# Designing a minibinder against a DUF3263 protein

The target is a DUF3263 domain-containing protein from Micrococcaceae.

Target sequence: MGDTVTNEEKAILKLATAPYKYAAAREADATEQFGLTPTQYWQAVNRIIDNPAARAYDPHGTALLIRQRTSRGRTAIRRRLF

Starting binder sequence: SEEESEMLRAILRIIQRLEAEARRRLRELRRSGGGSEQEIDRVYEQIDELARAFDNAFDAFEEYEEERERERQQ

Here is the predicted structure of the unmutated complex.
């Protein structure tokens, strides 16, 4: 992780914290906007929120995503293993 | 039993295939711009249901694998 947050990283965070009714809708938008699969998208989110610069940039959004990380990581691991 | 393990693995594969099919349909509906909001929402709901079903079935699979491991150590 760098010591700054790129514009793409900001956009990734913005999408991750935007209100969505359906997880699949957010993931579909991530693919359209960034060319990332759902797995790649959440991996990118996890890397970004570990960066102190990202936490300073959006303290509330990154805190929420950090709290949700265990559940998201468990799902991603299961799908990759299977 | 090994039969139960094989059944749970088969169920997980089926759920994954159904989810992949639903996501392909979602991409088609979004790309065309022709899908009704109702139809697109139903596909979103289906994907969420399949994701939950996968996690539930995986929980059962993990519990069974833990039971098999204990039996092998006894």
């Amino acid at each position: 992780m760098g010591d700054t947050v790129t514009n793409e990283e900001k956009a990734i965070l913005k999408l991750a914290t935007a209100p969505y009714k359906y997880a699949a809708a957010r993931e579909a938008d991530a693919t359209e906007q960034f060319g990332l699969t759902p797995t790649q998208y959440w991996q990118a989110v996890n890397r970004i929120i570990d960066n102190p610069a990202a936490r300073a940039y959006d303290p509330h959004g990154t805190a929420l995503l950090i709290r949700q990380r265990t559940s998201r990581g468990r799902t991603a691991i299961r799908r990759r293993l299977f | 039993s090994e039969e139960e393990s094989e059944m749970l693995r088969a169920i997980l594969r089926i759920i994954q295939r159904l989810e992949a099919e639903a996501r392909r349909r979602l991409r088609e509906l979004r790309r065309s711009g022709g899908g009704s909001e109702q139809e697109i929402d139903r596909v979103y709901e289906q994907i969420d249901e399949l994701a939950r079903a996968f996690d539930n079935a995986f929980d059962a699979f993990e519990e069974y694998e833990e039971e098999r491991e204990r039996e092998r150590q006894q």

All structures and outcomes here are computational predictions, assessed where the two chains meet, and none was measured.

## Candidate 1: D48W

Asp48, on the binder's second helix, lay at the edge of contact with target residues Lys21, Tyr22, Ala23 and Ala24. Replacing it with tryptophan gave a poorer predicted binder, and the starting design remained the parent. The variant could not be placed reliably on the target, perhaps because the bulky indole had too little room beside this stretch of chain.

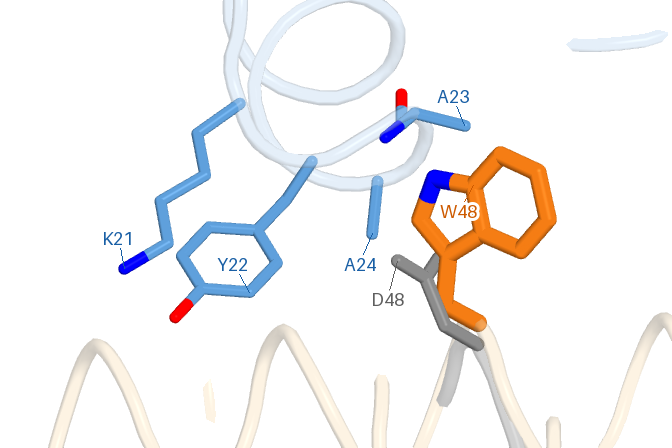
D48W laid onto the parent's pose near Lys21, Tyr22, Ala23 and Ala24, with the old side chain gray, the new one orange and target residues blue. In every panel, a dashed line is a polar contact in that particular model; the text counts only contacts that most of the models share.

## Candidate 2: R30L

Arg30, on the binder's first helix, rested against target Ala28 and formed salt bridges with Asp29 and Glu32. With leucine there, the score was essentially unchanged, and the parent was kept. Leucine gave up the salt bridges and only grazed Ala28. Those charge pairs apparently contributed little, as is common when water competes for them.

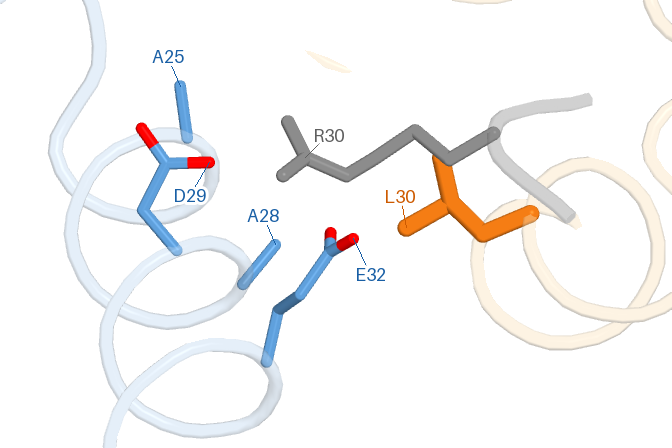
R30L beside target Ala25, Ala28, Asp29 and Glu32.

## Candidate 3: R9T/D41W/I47Y/E62Q

In the parent, Arg9 lay against target Phe82, Asp41 brushed Tyr22, Ile47 packed on Ala24, and Glu62 paired with Arg78. The predicted effect of replacing them together was strongly negative, and the set was discarded. No dependable binding arrangement emerged. Crowding by the new aromatic rings or loss of the Glu62 charge could have contributed, but the effects could not be separated.

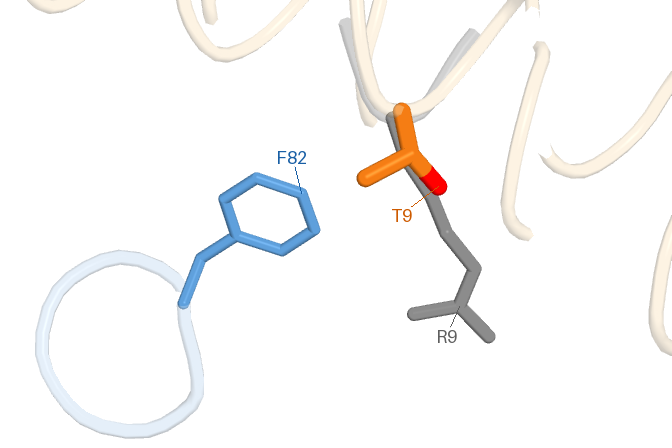
R9T laid onto the parent's pose near target Phe82.

## Candidate 4: E45A

Glu45, on the second helix, leaned on target Tyr22. Shortening it to alanine was neutral by the score, so the parent stayed. Alanine still reached Tyr22, and farther along the helix the binder's Phe54 gained contact with target Phe82. The acidic end of Glu45 therefore seemed dispensable.

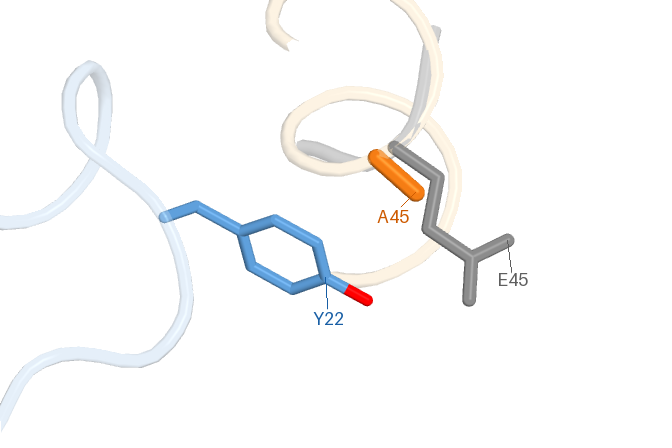
E45A next to target Tyr22.

## Candidate 5: D55N

Asp55, also on the second helix, engaged target Arg78 through a salt bridge and a backbone hydrogen bond. The change to asparagine was expected to enhance affinity, and this candidate became the parent.

Asn55 kept the backbone bond and replaced the salt bridge with a neutral hydrogen bond to Arg78. The binder's Asp59 and Glu62 also offered that arginine negative charge. An amide of nearly the same shape as aspartate may have preserved the fit while easing repulsion among the acids and costing less to remove from water.

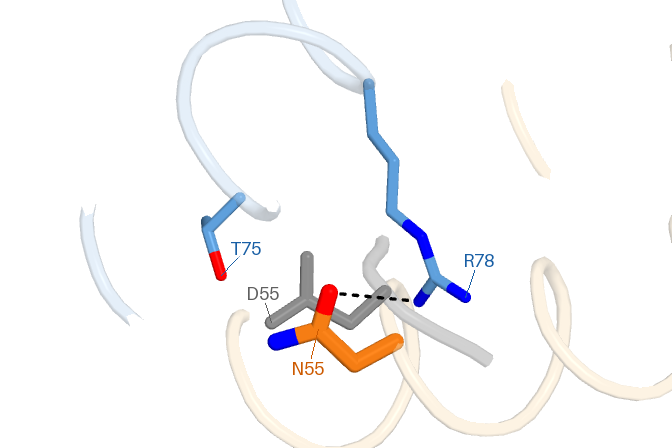
D55N beside target Thr75 and Arg78.

## Candidate 6: A51V

Ala51, on the second helix, only just reached target Arg79. Valine made no appreciable difference to predicted affinity and was not adopted. It formed no persistent contact with the target, so its extra hydrophobic surface apparently went unused.

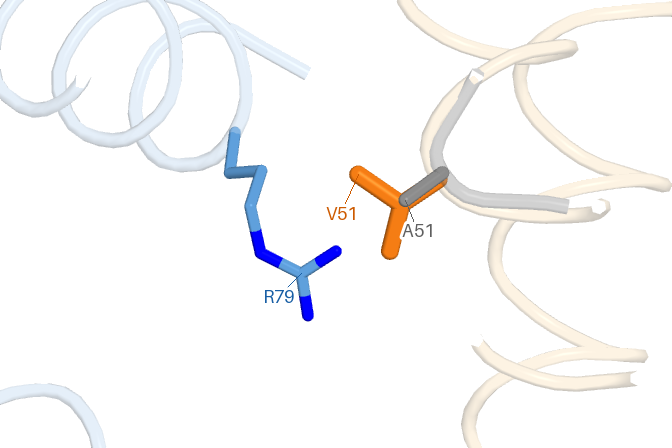
A51V near target Arg79.

## Candidate 7: R23K/R30P/Y44L/D48E

The parent's Arg23 paired with target Glu27, while Arg30 contacted Ala28, Asp29 and Glu32. Its Tyr44 packed against Tyr22, Ala24 and Ala25, and Asp48 now rested on Tyr22 and hydrogen-bonded to the backbone of Ala23.

The combination was far inferior by the score and was dropped. Its position on the target was uncertain. Proline can disrupt a helix, leucine lacks tyrosine's broad ring, and glutamate's extra length could misplace a hydrogen bond, but no single cause was isolated.

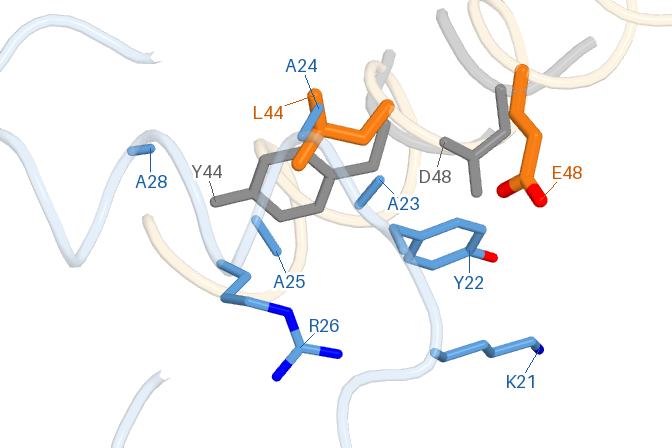
D48E and Y44L laid onto the parent's pose near target residues Lys21 through Arg26, and Ala28.

## Candidate 8: E19R/Y44W/E45L/D48P

Glu19, on the first helix, formed a salt bridge with target Arg79. The binder's Tyr44, Glu45 and Asp48 all touched target Tyr22, with Tyr44 also covering Ala24 and Ala25, and Asp48 bonding to the Ala23 backbone.

These substitutions were expected to reduce affinity sharply, and the parent was retained. The prediction did not settle on a credible complex. Arginine at 19 would face another positive charge, and proline at 48 would remove a hydrogen-bonding side chain while straining the helix. Either was a plausible cause, as was crowding around Tyr22.

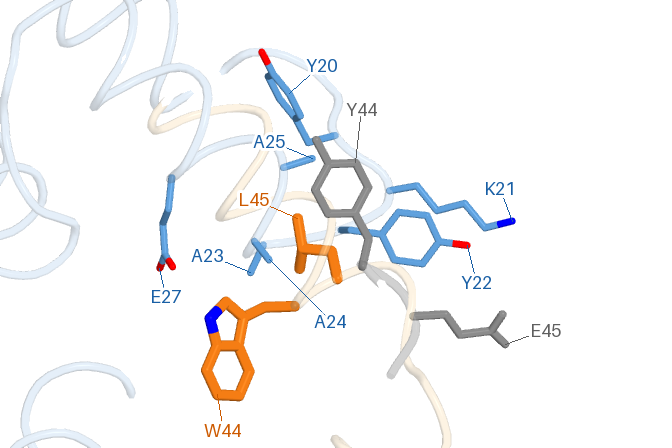
Y44W and E45L laid onto the parent's pose near target residues Tyr20 through Ala25, and Glu27.

## Candidate 9: N56D

Asn56, on the second helix, had no lasting contact with the target. Aspartate left the score about where it was, and the parent did not change. The new residue made no regular contact either, and added negative charge at this position brought no evident benefit.

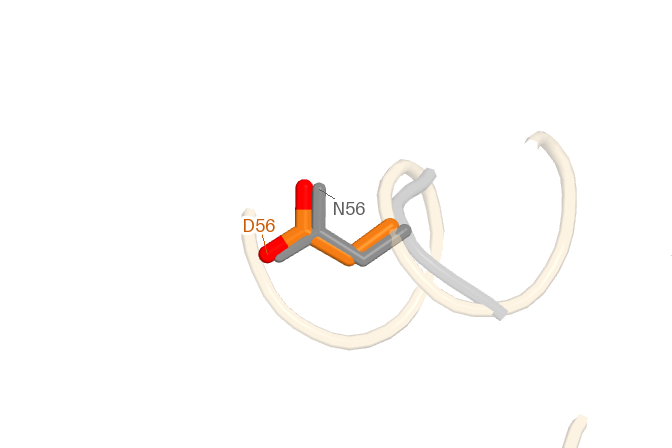
N56D, with no target residue close enough to be drawn.

## Candidate 10: F58L

Phe58, on the second helix, packed against target Arg78 and Phe82. The predicted effect of leucine was negative, so phenylalanine stayed.

Leu58 touched the same residues, but contacts disappeared elsewhere: binder Gln16 with Phe82, binder Phe54 with Arg78, and the backbone hydrogen bond from Asn55 to Arg78. A flat aromatic ring suits both arginine and phenylalanine as partners, and here it may also have held them in place for neighboring binder residues.

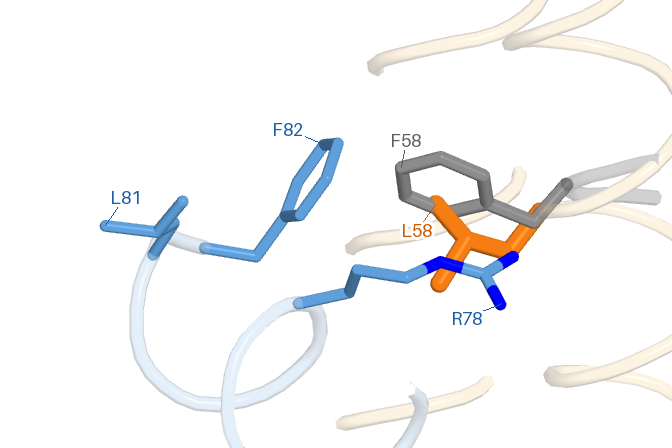
F58L among target Arg78, Leu81 and Phe82.

## Candidate 11: A51E

Binder Ala51, with its marginal contact to target Arg79, was next changed to glutamate. Predicted affinity was much the same, and alanine was retained. Glu51 formed no salt bridge with Arg79 and instead lay near the like-charged target Glu27. As with valine, a larger side chain seemed to find nothing useful here.

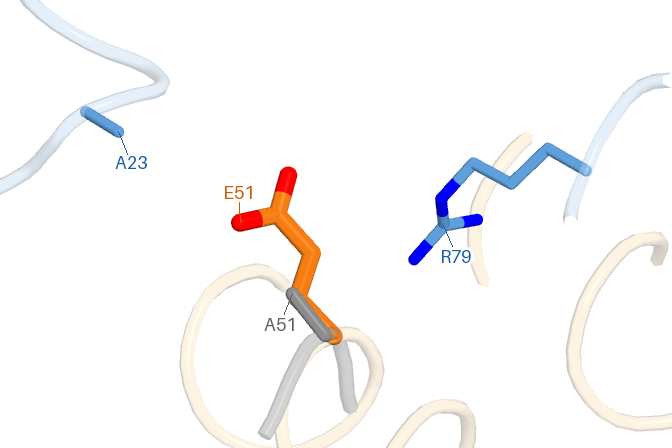
A51E near target Ala23 and Arg79.

## Candidate 12: R9M

Arg9, on the first helix, lay against target Phe82. The methionine variant was level with the parent by the score and was not carried forward. Methionine maintained the contact, suggesting that a long, flexible side chain sufficed with or without a positive charge.

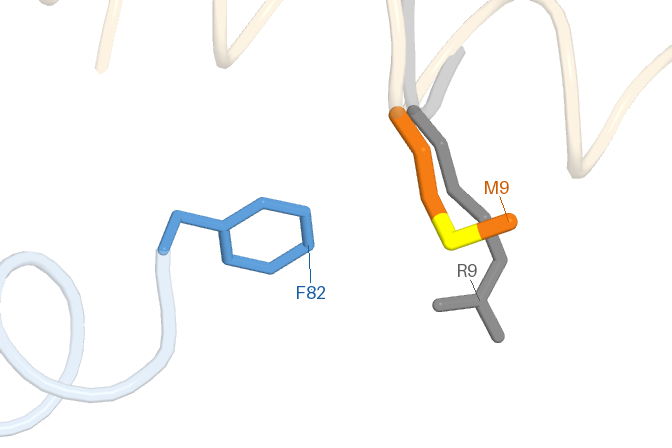
R9M against target Phe82.

## Candidate 13: Y44V

Tyr44, on the second helix, spanned target Tyr22, Ala24 and Ala25. Valine produced a much poorer predicted binder and was rejected. No trustworthy placement on the target remained.

This single substitution showed how much the modelled complex depended on Tyr44. Short, branched valine probably could not cover the surface that the ring did, and it also favors helices less. The leucine and tryptophan variants had fared badly too, although accompanying substitutions obscured their roles.

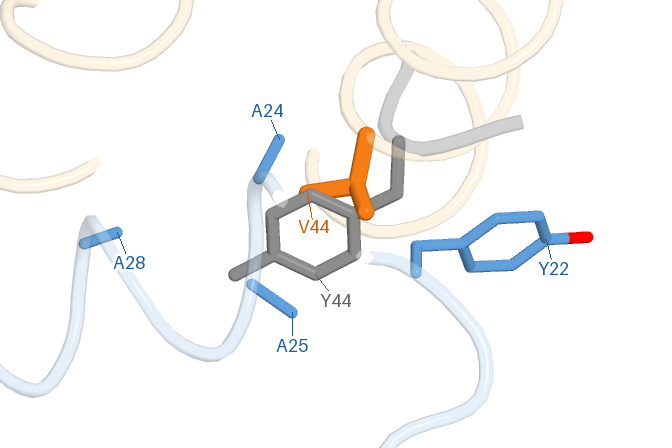
Y44V laid onto the parent's pose near target Tyr22, Ala24, Ala25 and Ala28.

## Candidate 14: N55W

Asn55 held target Arg78 through side-chain and backbone hydrogen bonds. With tryptophan in its place, the design was inferior by the score, and the parent stood.

Trp55 spread across target Arg74, Thr75, Arg78 and Arg79 but lost the hydrogen bonds. Broader contact evidently did not compensate. Together with the aspartate comparison, this suggested a preference for a small, neutral hydrogen-bonding group.

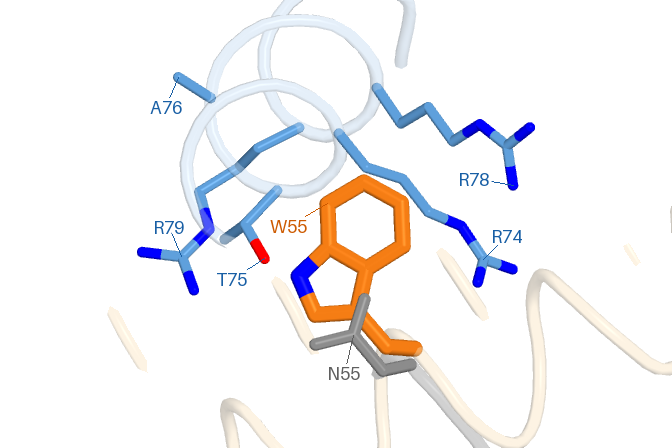
N55W beside target Arg74, Thr75, Ala76, Arg78 and Arg79.

## Candidate 15: R52E

Arg52, on the second helix, made no consistent contact with the target. Reversing its charge had a large positive predicted effect, and the variant became the new parent.

Glu52 also stayed out of contact, but binder Asp41 now packed on target Tyr22, while Asp48 gained packing on Ala23 and a hydrogen bond to the Ala24 backbone. The benefit therefore appeared indirect. Glutamate may have suited the target's nearby arginine-rich helix better, or removing the arginine may have freed Asp48 to face the target.

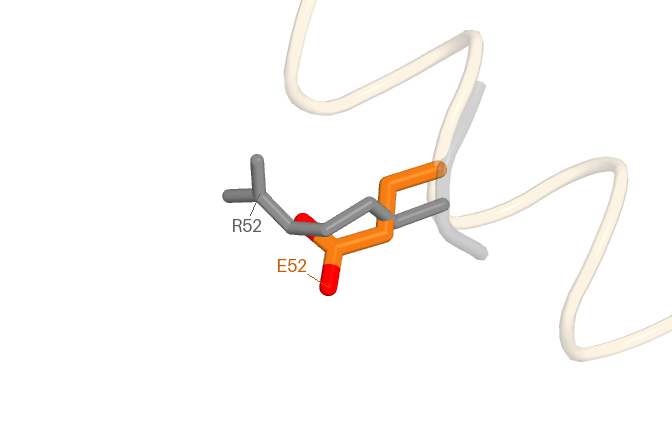
R52E, with no target residue close enough to be drawn.

## Candidate 16: E4I/L12I/E45A/A53D

Glu4 on the first helix and Ala53 on the second had no stable target contacts, whereas Leu12 touched target Phe82 and Glu45 touched Tyr22. Changing them together gave a better predicted binder, which replaced the parent.

Ile12 and Ala45 kept their predecessors' partners, and Ile4 and Asp53 remained out of contact. At target Phe82, binder Arg13 gained a contact and Gln16 lost one. These small shifts did not clearly explain the gain, and no substitution could be credited individually. E45A alone had been neutral in an earlier parent.

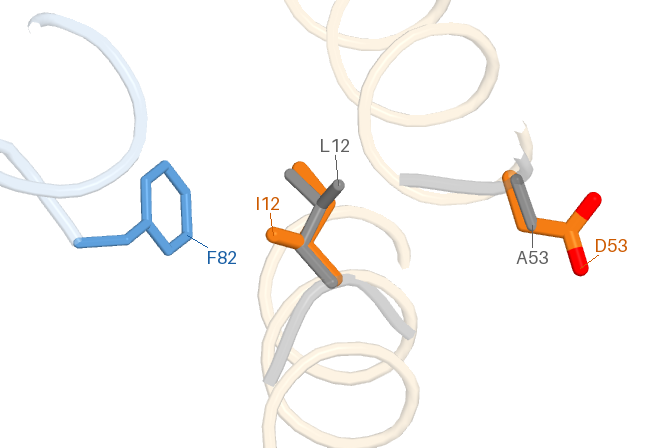
L12I and A53D, with target Phe82 drawn.

## The final design

Candidate 16 was the best design overall, carrying E4I/L12I/E45A/R52E/A53D/D55N. It was far superior to the start by the score, and its interface was predicted with confidence.

Final binder sequence: SEEISEMLRAIIRIIQRLEAEARRRLRELRRSGGGSEQEIDRVYAQIDELAEDFNNAFDAFEEYEEERERERQQ

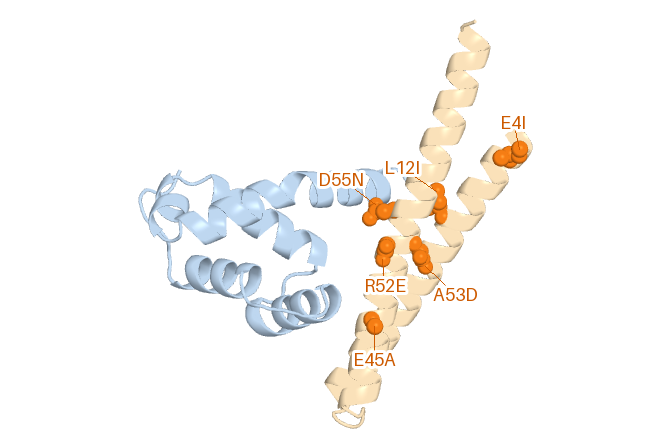
The whole final complex, with the target pale blue, the binder pale orange and side chains that differ from the start as orange spheres.

## What the predictions favored

At target residues Tyr22 through Ala25, the predictions favored tyrosine at binder position 44 for broad packing and aspartate at 48 for hydrogen bonds to the target backbone. Asp41 and Ile47 added supporting contacts, and alanine sufficed at 45.

Around target Arg78, Arg79 and Phe82, they favored an aromatic ring at 58 and a small neutral amide at 55, alongside Phe54. Binder residues 9, 12, 13 and 61 further enclosed Phe82. Glu19, Asp59 and Glu62 supplied acidic partners for the target's arginines, and Arg23 paired with Glu27, though none was tested alone. Just outside the interface, glutamate was strongly preferred to arginine at 52.

The changes to avoid were valine at 44, leucine at 58 and tryptophan at 48 or 55. Prolines in the helices were suspect, but appeared only in combinations. Positions 9, 30, 51 and 56 tolerated the single substitutions tried without any predicted gain.